# A nanobody against a Myb/SANT-like domain-containing protein

Target, a Myb/SANT-like domain-containing protein from Solanoideae: MDLPGPNVHVFMTEEQQYEFLKLLAKVISKDYEFGSTFQEESWSIVTNQMQRMNPHLSVAHLKAKLRIFTSKYWLFSTLLARRGVQWDRRTNSMTYARPGVWISYSLEYPKGYPFRYEGIQPRLFDAMRDVFEAGVAID

Starting nanobody: EVQLVESGGGLVQAGGSLRLSCAASGSSVSKYIAGWYRQAPGKQRVVVASIFVTGSTKYSNSVKGRFTISRDNAKNTVYLQMNSLKPEDTAVYYCWLQDPDGKQYWGQGTQVTVSS

Predicted structure:
């Protein structure tokens, strides 16, 4: 009788997601210059600290989560760059000058559908920018 | 497949200006992080400037205040305006794009030579 395998996806709370991005940004700002590449030694440091918040997290889980963040950041940033798109950071509400603005975006980027009415939570997006706009290659 | 063609390099006196252009084909530059790298003789290729999908820009310390990266989505072109040029800016300059998967695309390079 076979037992189910371990779950390869580990749930991260919004606070853990935020703390992960903040920790990445801190390590990047302290130890890396514009144009450099994030190293496996730094992944070990980040993972060890994240395990204090959630002991089930692995390097593989964090790398997978970062790929999800990268996709979200790109999709939302592309939406924000379009004319006629407004993001109210106080309410996290998305509005559009006309329906065609949203329709055009959603046809080009179907995975961006969750952003129709709400953006990425603002503090989370700010932390994503600190990581992804540092000019340090992470993968 | 994205292709990148740089132009605008040449010989210029110190203190002068040049504008490099990078014409992209096969995809829209607006979907990428774009940048410029340079390689001086006997040196490693290093980043000069980047422009992110958000429009945010970042510069190496050696060029901050003198160089400006920009993007014209209608012309599908990335620019590097280089002002107050110094002999130490002499290098081959490469246009660069990166997609969300981390794939990088490079141009063939354009020579910039700054004489004293």
């Amino acid at each position: 009788m076979d037992l189910p395998g371990p779950n390869v996806h580990v749930f991260m709370t919004e606070e853990q997601q935020y703390e992960f991005l903040k920790l990445l940004a801190k390590v990047i700002s302290k130890d890396y210059e514009f144009g450099s590449t994030f190293q496996e030694e730094s992944w070990s440091i980040v993972t060890n600290q994240m395990q204090r918040m959630n002991p089930h997290l692995s390097v593989a889980h964090l790398k997978a989560k970062l790929r999800i963040f990268t996709s979200k950041y790109w999709l939302f940033s592309t939406l924000l760059a379009r004319r006629g798109v407004q993001w109210d950071r106080r309410t996290n509400s998305m509005t559009y000058a006309r329906p065609g603005v949203w329709i055009s975006y959603s046809l080009e980027y179907p995975k961006g559908y969750p952003f129709r009415y709400e953006g990425i939570q603002p503090r989370l997006f700010d932390a994503m920018r600190d990581v992804f706009e540092a000019g340090v290659a992470i993968d | 497949e994205v292709q990148l063609v740089e132009s605008g390099g040449g010989l210029v006196q110190a203190g002068g200006s040049l504008r490099l252009s990078c014409a992209a084909s096969g995809s829209s530059v607006s979907k990428y992080i774009a940048g410029w790298y340079r390689q001086a003789p006997g040196k490693q290729r290093v980043v000069v400037a980047s422009i992110f999908v958000t429009g945010s820009t970042k510069y190496s310390n050696s060029v901050k205040g003198r160089f400006t990266i920009s993007r014209d989505n209608a012309k599908n072109t990335v620019y590097l305006q280089m002002n107050s040029l110094k002999p130490e800016d002499t290098a081959v300059y490469y246009c660069w794009l990166q997609d969300p998967d981390g794939k990088q695309y490079w141009g063939q390079g354009t020579q910039v030579t700054v004489s004293s």

The site on the target combined helical residues, including Trp74, Leu75, Ser77, Thr78, Ala81 and Glu133, with loop residues such as Phe34, Arg82 and Tyr109. The nanobody met it with all three complementarity-determining regions (CDRs) and part of its framework. Residues are numbered sequentially along each chain, not by an antibody scheme.

All structures were computed, and each change in binding reflects a model's assessment of the predicted interface rather than a measurement. Every round made replacements in the nanobody and was compared with the working design, the best up to that point.

## Round 1: Val53Pro

Val53, in CDR2, rested against the target's Ser77 and Thr78. Proline there was predicted to weaken binding greatly, and the starting design was retained. No reliable complex emerged. Proline restricts the backbone and lacks an amide hydrogen, so it may have distorted the loop.

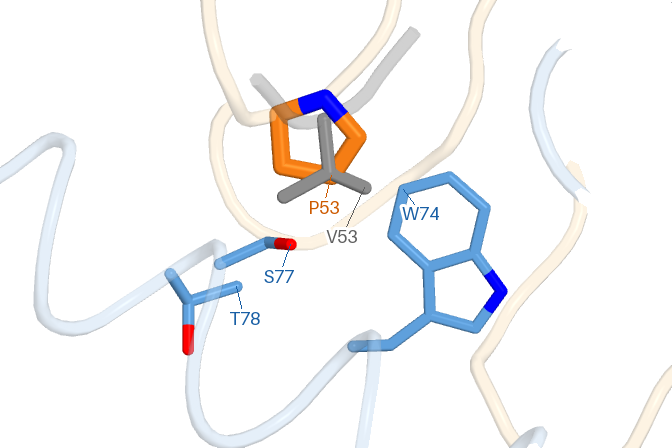
Val53Pro beside the target's Trp74, Ser77 and Thr78, with the old side chain gray, the new one orange and target residues blue. Only one of the repeated predictions is pictured each time, with dashes for its possible hydrogen bonds; the text counts only contacts that most of the models share.

## Round 2: Lys31Arg and Thr54Ser

Lys31, in CDR1, formed a salt bridge with the target's Glu108, while Thr54, in CDR2, hydrogen-bonded to its Glu133. Predicted affinity was higher with both replaced, and this variant became the working design.

Both interactions survived. Arg31 added a backbone hydrogen bond to the target's Thr78 and lay against Arg82, despite their like charges. Elsewhere, the nanobody's Phe52 reached Trp74 and its Pro100 reached Tyr109, while its Lys58 left Ala134. A closer overall fit may explain the gain, which could not be assigned to either replacement.

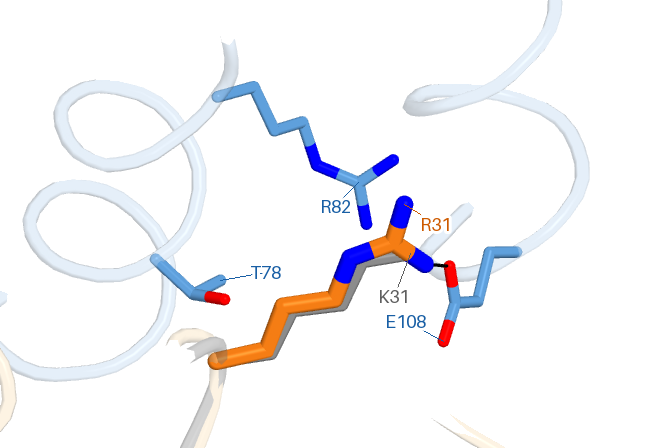
Lys31Arg near the target's Thr78, Arg82 and Glu108, with the old binder laid onto the new pose.

## Round 3: Asp101Glu

Asp101, in CDR3, only grazed the target's Tyr109 and Lys111. Glutamate was predicted to strengthen binding and was carried forward. Glu101 settled against Tyr109, suggesting that one more methylene gave the reach needed for contact without altering the charge.

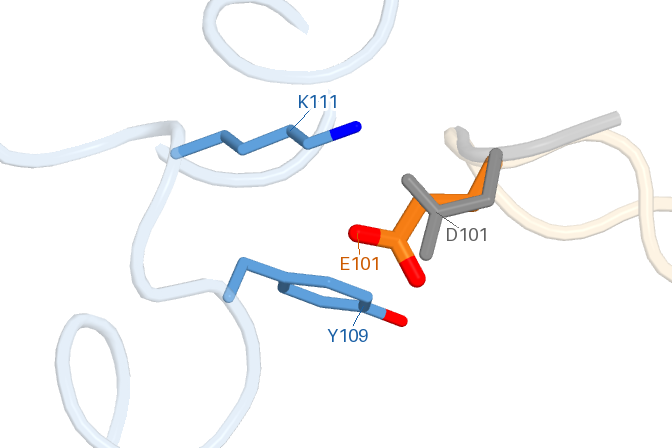
Asp101Glu with the target's Tyr109 and Lys111.

## Round 4: Arg31Phe and Ser50Thr

Arg31 had its backbone bond to the target's Thr78 and sat close to Arg82; Ser50, in CDR2, touched the target's Phe34. The pair raised predicted affinity and joined the working design.

Phe31 kept the backbone bond and lay across the target's Ala81 and Arg82. Thr50 stayed against Phe34, now joined by the nanobody's Ser60. The neutral ring plausibly covered this surface without the repulsion between two arginines, though threonine's added methyl may also have contributed.

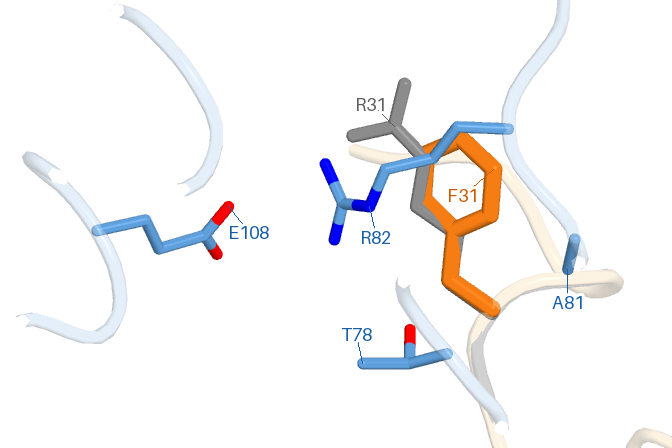
Arg31Phe with the target's Thr78, Ala81, Arg82 and Glu108.

## Round 5: Phe31Val and Tyr59Phe

Phe31 covered the target's Ala81 and Arg82, whereas Tyr59, in CDR2, merely brushed its Phe34. Predicted affinity was lower, and the pair was dropped.

Val31 preserved the backbone bond to Thr78 but reached neither Ala81 nor Arg82, probably because it was too short. Phe59 remained peripheral, and the nanobody's Ser60 lost contact with Phe34.

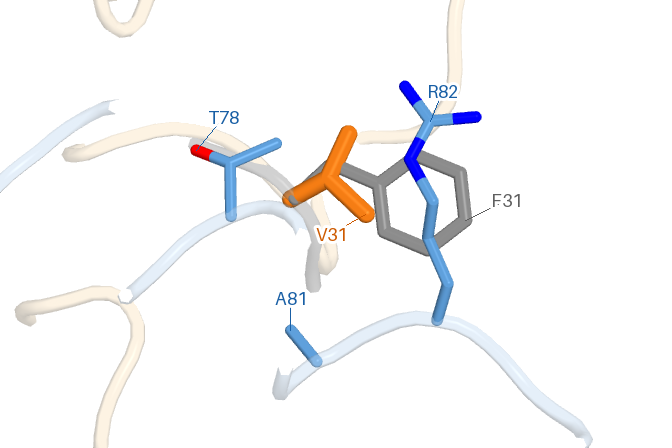
Phe31Val with the target's Thr78, Ala81 and Arg82.

## Round 6: Tyr59Phe

Here Tyr59, at the edge of the target's Phe34, was replaced alone. Predicted affinity was essentially unchanged, and tyrosine stayed. Phe59 made the same glancing contact, so the hydroxyl appeared dispensable. This pointed to Phe31Val as the likely cause of the previous loss.

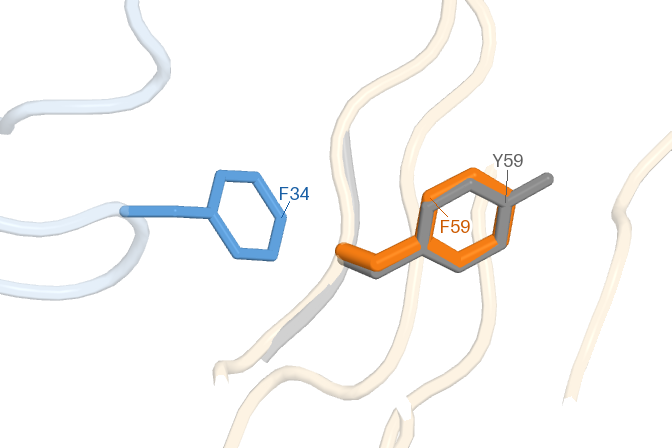
Tyr59Phe beside the target's Phe34.

## Round 7: Phe52Asn

Phe52, in CDR2, lay against the target's Trp74 and Glu133. With asparagine, predicted affinity fell sharply, and the replacement was rejected. The model could not place the nanobody with confidence. A small polar amide presumably could not fill the space that the ring had occupied between those residues.

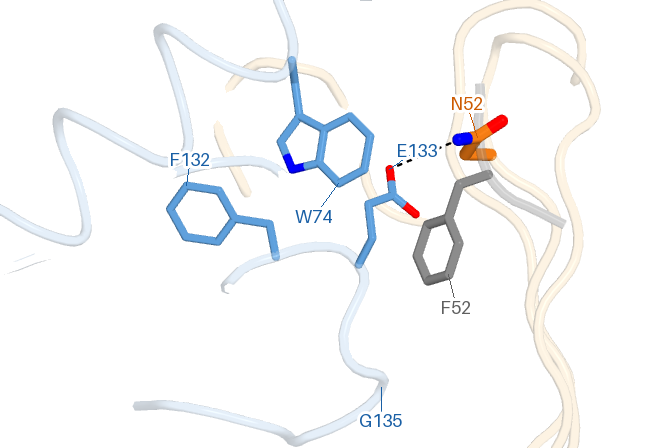
Phe52Asn among the target's Trp74, Phe132, Glu133 and Gly135.

## Round 8: Ser54Arg and Glu101Leu

Ser54 hydrogen-bonded to the target's Glu133, and Glu101 leaned on its Tyr109. Together the replacements were predicted to weaken binding, so neither was kept.

Arg54 gave up the bond to Glu133, touching the target's Phe125 and approaching its positively charged Arg129. Leu101 contacted Leu75 as well as Tyr109, and the nanobody's Val53 gained Trp74. The lost bond and charge repulsion may have outweighed the extra packing, although losing the glutamate could also have mattered.

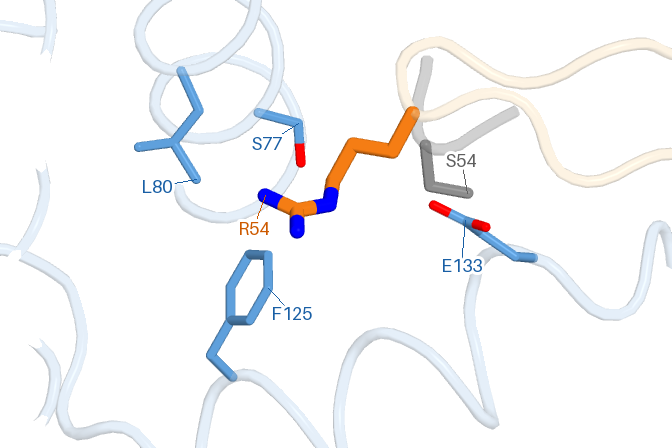
Ser54Arg with the target's Ser77, Leu80, Phe125 and Glu133.

## Round 9: Ser54Thr and Glu101Asp

The same nanobody positions, contacting the target's Glu133 and Tyr109 respectively, reverted to their starting residues. Predicted affinity dropped, and the working design stood.

Thr54 kept the hydrogen bond and pressed against Glu133, and Val53 again reached the target's Trp74. Asp101, however, scarcely met Tyr109 or Lys111. The shorter acid was the likelier cause, given round 3, but threonine's share was unresolved.

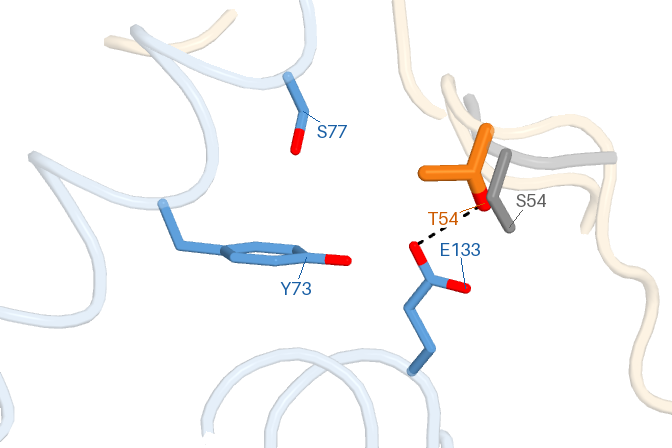
Ser54Thr with the target's Tyr73, Ser77 and Glu133.

## Round 10: Ile33Pro and Tyr59Asp

Ile33, in CDR1, sat against the target's Trp74, and Tyr59 skimmed its Phe34. The combination was predicted to weaken binding severely and was discarded.

The new residues made similar contacts, but other nanobody residues let go: Phe31 lost its bond to Thr78, Phe52 left Trp74, and Ser60 left Phe34. Proline may have disturbed the CDR1 backbone, though an effect of the new charge at 59 could not be excluded.

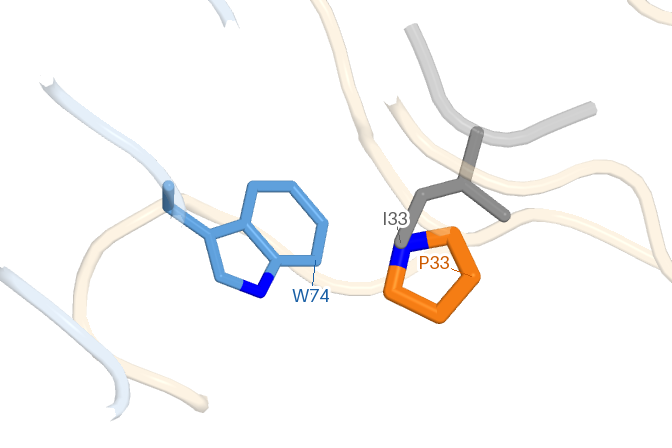
Ile33Pro beside the target's Trp74.

## Round 11: Val53Asn

Val53 contacted the target's Ser77 in the working design. Asparagine gave a much lower predicted affinity, so valine remained.

Asn53 touched Ala81 instead. The nanobody's Phe31 lost both that target residue and its bond to Thr78, and Ser60 parted from Phe34. Taken with the proline result, this suggested that valine's compact, branched, nonpolar shape helped seat the neighboring loops against the helix.

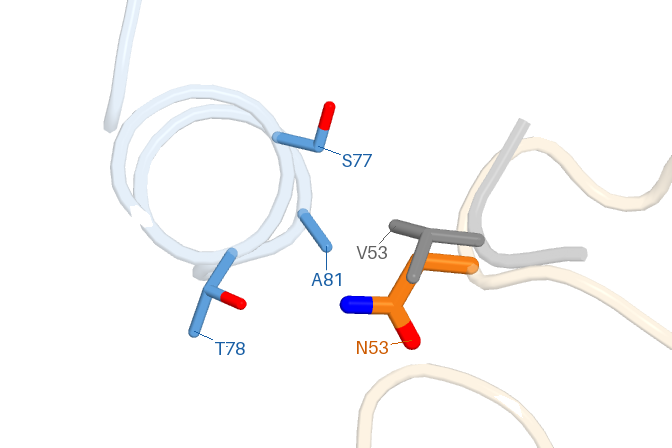
Val53Asn with the target's Ser77, Thr78 and Ala81.

## Round 12: Phe52Arg and Val53Tyr

Phe52 bridged the target's Trp74 and Glu133, while Val53 met its Ser77. Replacing both was predicted to weaken binding greatly, and the variant was set aside. It yielded no dependable binding geometry. Arginine might have paired with Glu133, but losing the ring, crowding the helix with tyrosine, or both, probably spoiled the fit.

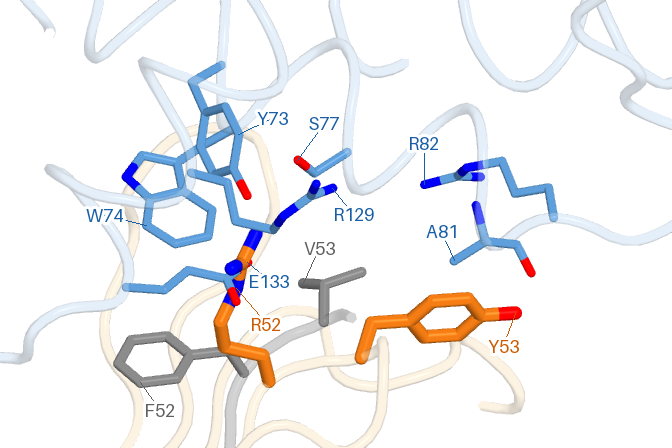
Phe52Arg and Val53Tyr laid onto the earlier design's pose, near the target's Tyr73, Trp74, Ser77, Ala81, Arg82, Arg129 and Glu133.

## Round 13: Thr50Ile and Tyr59Leu

Thr50 rested on the target's Phe34, which Tyr59 only grazed. Predicted affinity stayed about level, and the working design was unchanged. Ile50 and Leu59 reproduced those contacts, suggesting that this patch required neither a hydroxyl at 50 nor an aromatic ring at 59.

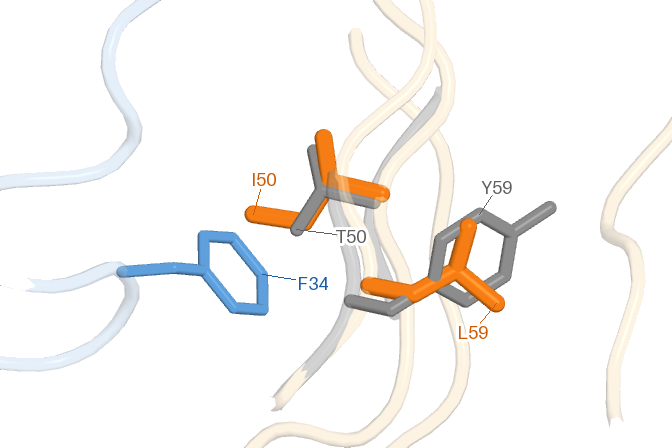
Thr50Ile and Tyr59Leu around the target's Phe34.

## Round 14: Ile33Val and Lys58Tyr

Ile33 adjoined the target's Trp74, and Lys58, in CDR2, lay along its Phe34. Predicted affinity was far lower for this pair, which was not adopted.

Val33 still touched Trp74. Tyr58 contacted Phe34 and Glu133 and hydrogen-bonded to the Glu133 backbone, while the nanobody's Ser60 lost Phe34. These contacts did not explain so large a decline.

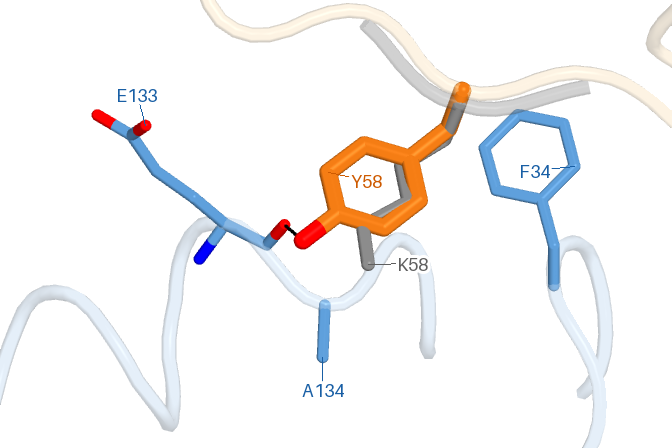
Lys58Tyr with the target's Phe34, Glu133 and Ala134.

## Round 15: Ser56Ala

Ser56, in CDR2, hydrogen-bonded to the target's Glu133. Alanine made little difference to predicted affinity, and serine was retained. Ala56 could not form that bond and hardly reached Glu133. The bond thus seemed expendable, perhaps because Ser54 also engaged the glutamate.

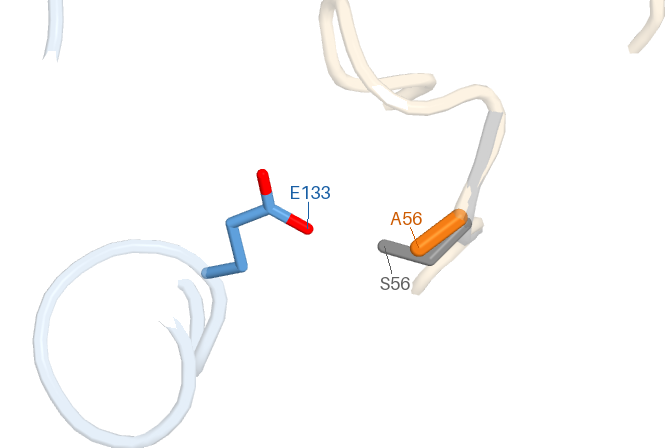
Ser56Ala beside the target's Glu133.

## Round 16: Pro100Ala

Pro100, in CDR3, nestled among the target's Trp74, Leu75, Thr78 and Tyr109. Predicted binding was much the same with alanine, so proline stayed. Ala100 touched the same residues, implying that a small nonpolar side chain sufficed without the rigid ring.

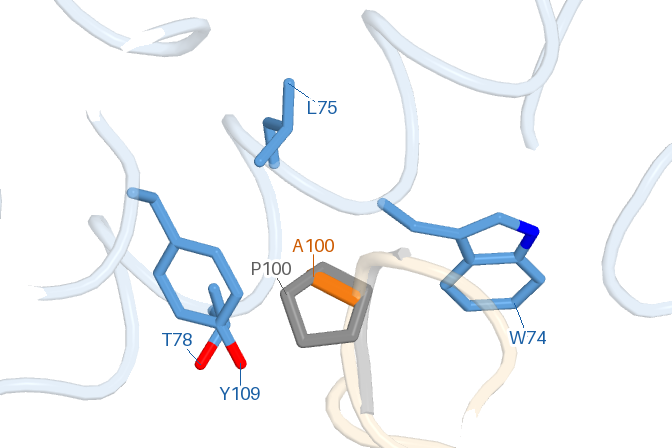
Pro100Ala among the target's Trp74, Leu75, Thr78 and Tyr109.

## Round 17: Ile33Val and Phe52Val

Ile33 and Phe52 both contacted the target's Trp74, and Phe52 also met its Glu133. Two valines lowered predicted affinity steeply and were not kept. No credible complex was found. Shrinking both side chains probably left Trp74 poorly covered, although their separate effects were unknown.

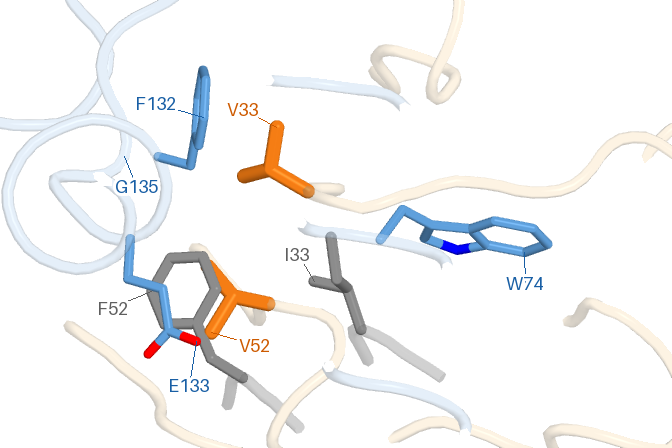
Phe52Val and Ile33Val with the target's Trp74, Phe132, Glu133 and Gly135.

## Round 18: Ser54Asp

The hydroxyl of Ser54 bonded to the target's Glu133. Aspartate was predicted to weaken binding drastically and was rejected. The nanobody's placement became uncertain, plausibly because a hydrogen-bond donor had given way to a negative charge facing another carboxylate.

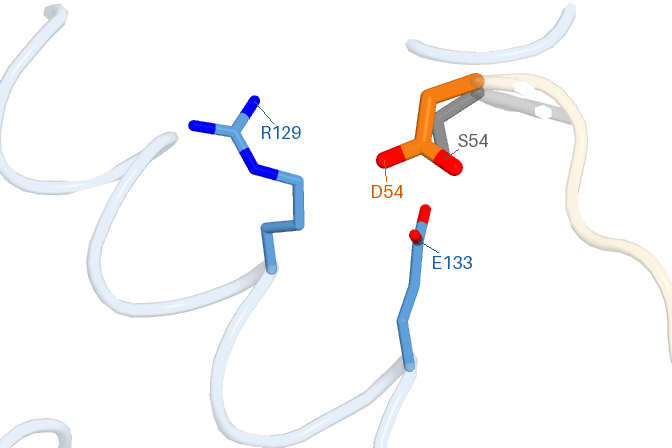
Ser54Asp laid onto the earlier design's pose, near the target's Arg129 and Glu133.

## The final design

The best design came from round 4 and differed from the start by Lys31Phe, Ser50Thr, Thr54Ser and Asp101Glu. Its predicted affinity was far higher than that of the starting nanobody, and its interface was modelled with confidence.

Final nanobody: EVQLVESGGGLVQAGGSLRLSCAASGSSVSFYIAGWYRQAPGKQRVVVATIFVSGSTKYSNSVKGRFTISRDNAKNTVYLQMNSLKPEDTAVYYCWLQDPEGKQYWGQGTQVTVSS

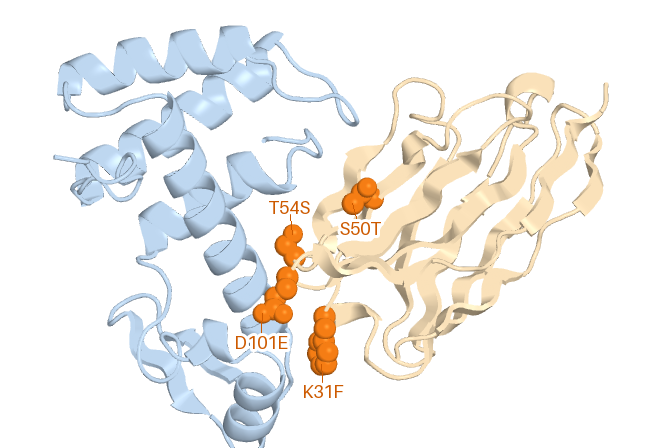
The final complex, with the target pale blue, the binder pale orange and side chains that differ from the start as orange spheres.

## What this target wanted from a binder

The predictions favored a core of nanobody residues Ile33, Phe52 and Val53 against the target helix bearing Trp74 and Ser77. Position 52 appeared to need a large nonpolar ring, and position 53 a compact hydrophobic side chain. Isoleucine was the safest choice at 33, though it was never replaced alone.

Around that core, they favored phenylalanine at 31 to cover the target's Ala81 and Arg82, a small neutral hydroxyl at 54 for its Glu133, and glutamate rather than aspartate at 101 to reach its Tyr109. Nanobody residues Val47, Thr50, Lys58 and Ser60 surrounded the target's Phe34, and Asn61 hydrogen-bonded to its Glu33. There was some latitude in the binder: alanine was tolerated at 56 or 100, phenylalanine at 59, and isoleucine at 50 together with leucine at 59.

The predictions argued against proline or asparagine at 53, smaller or polar residues at 52, valine at 31 and charge at 54, especially negative charge. Additional contacts did not by themselves raise predicted affinity, so the favored approach was to preserve the fit around the target's Trp74 and Glu133 and refine its edges.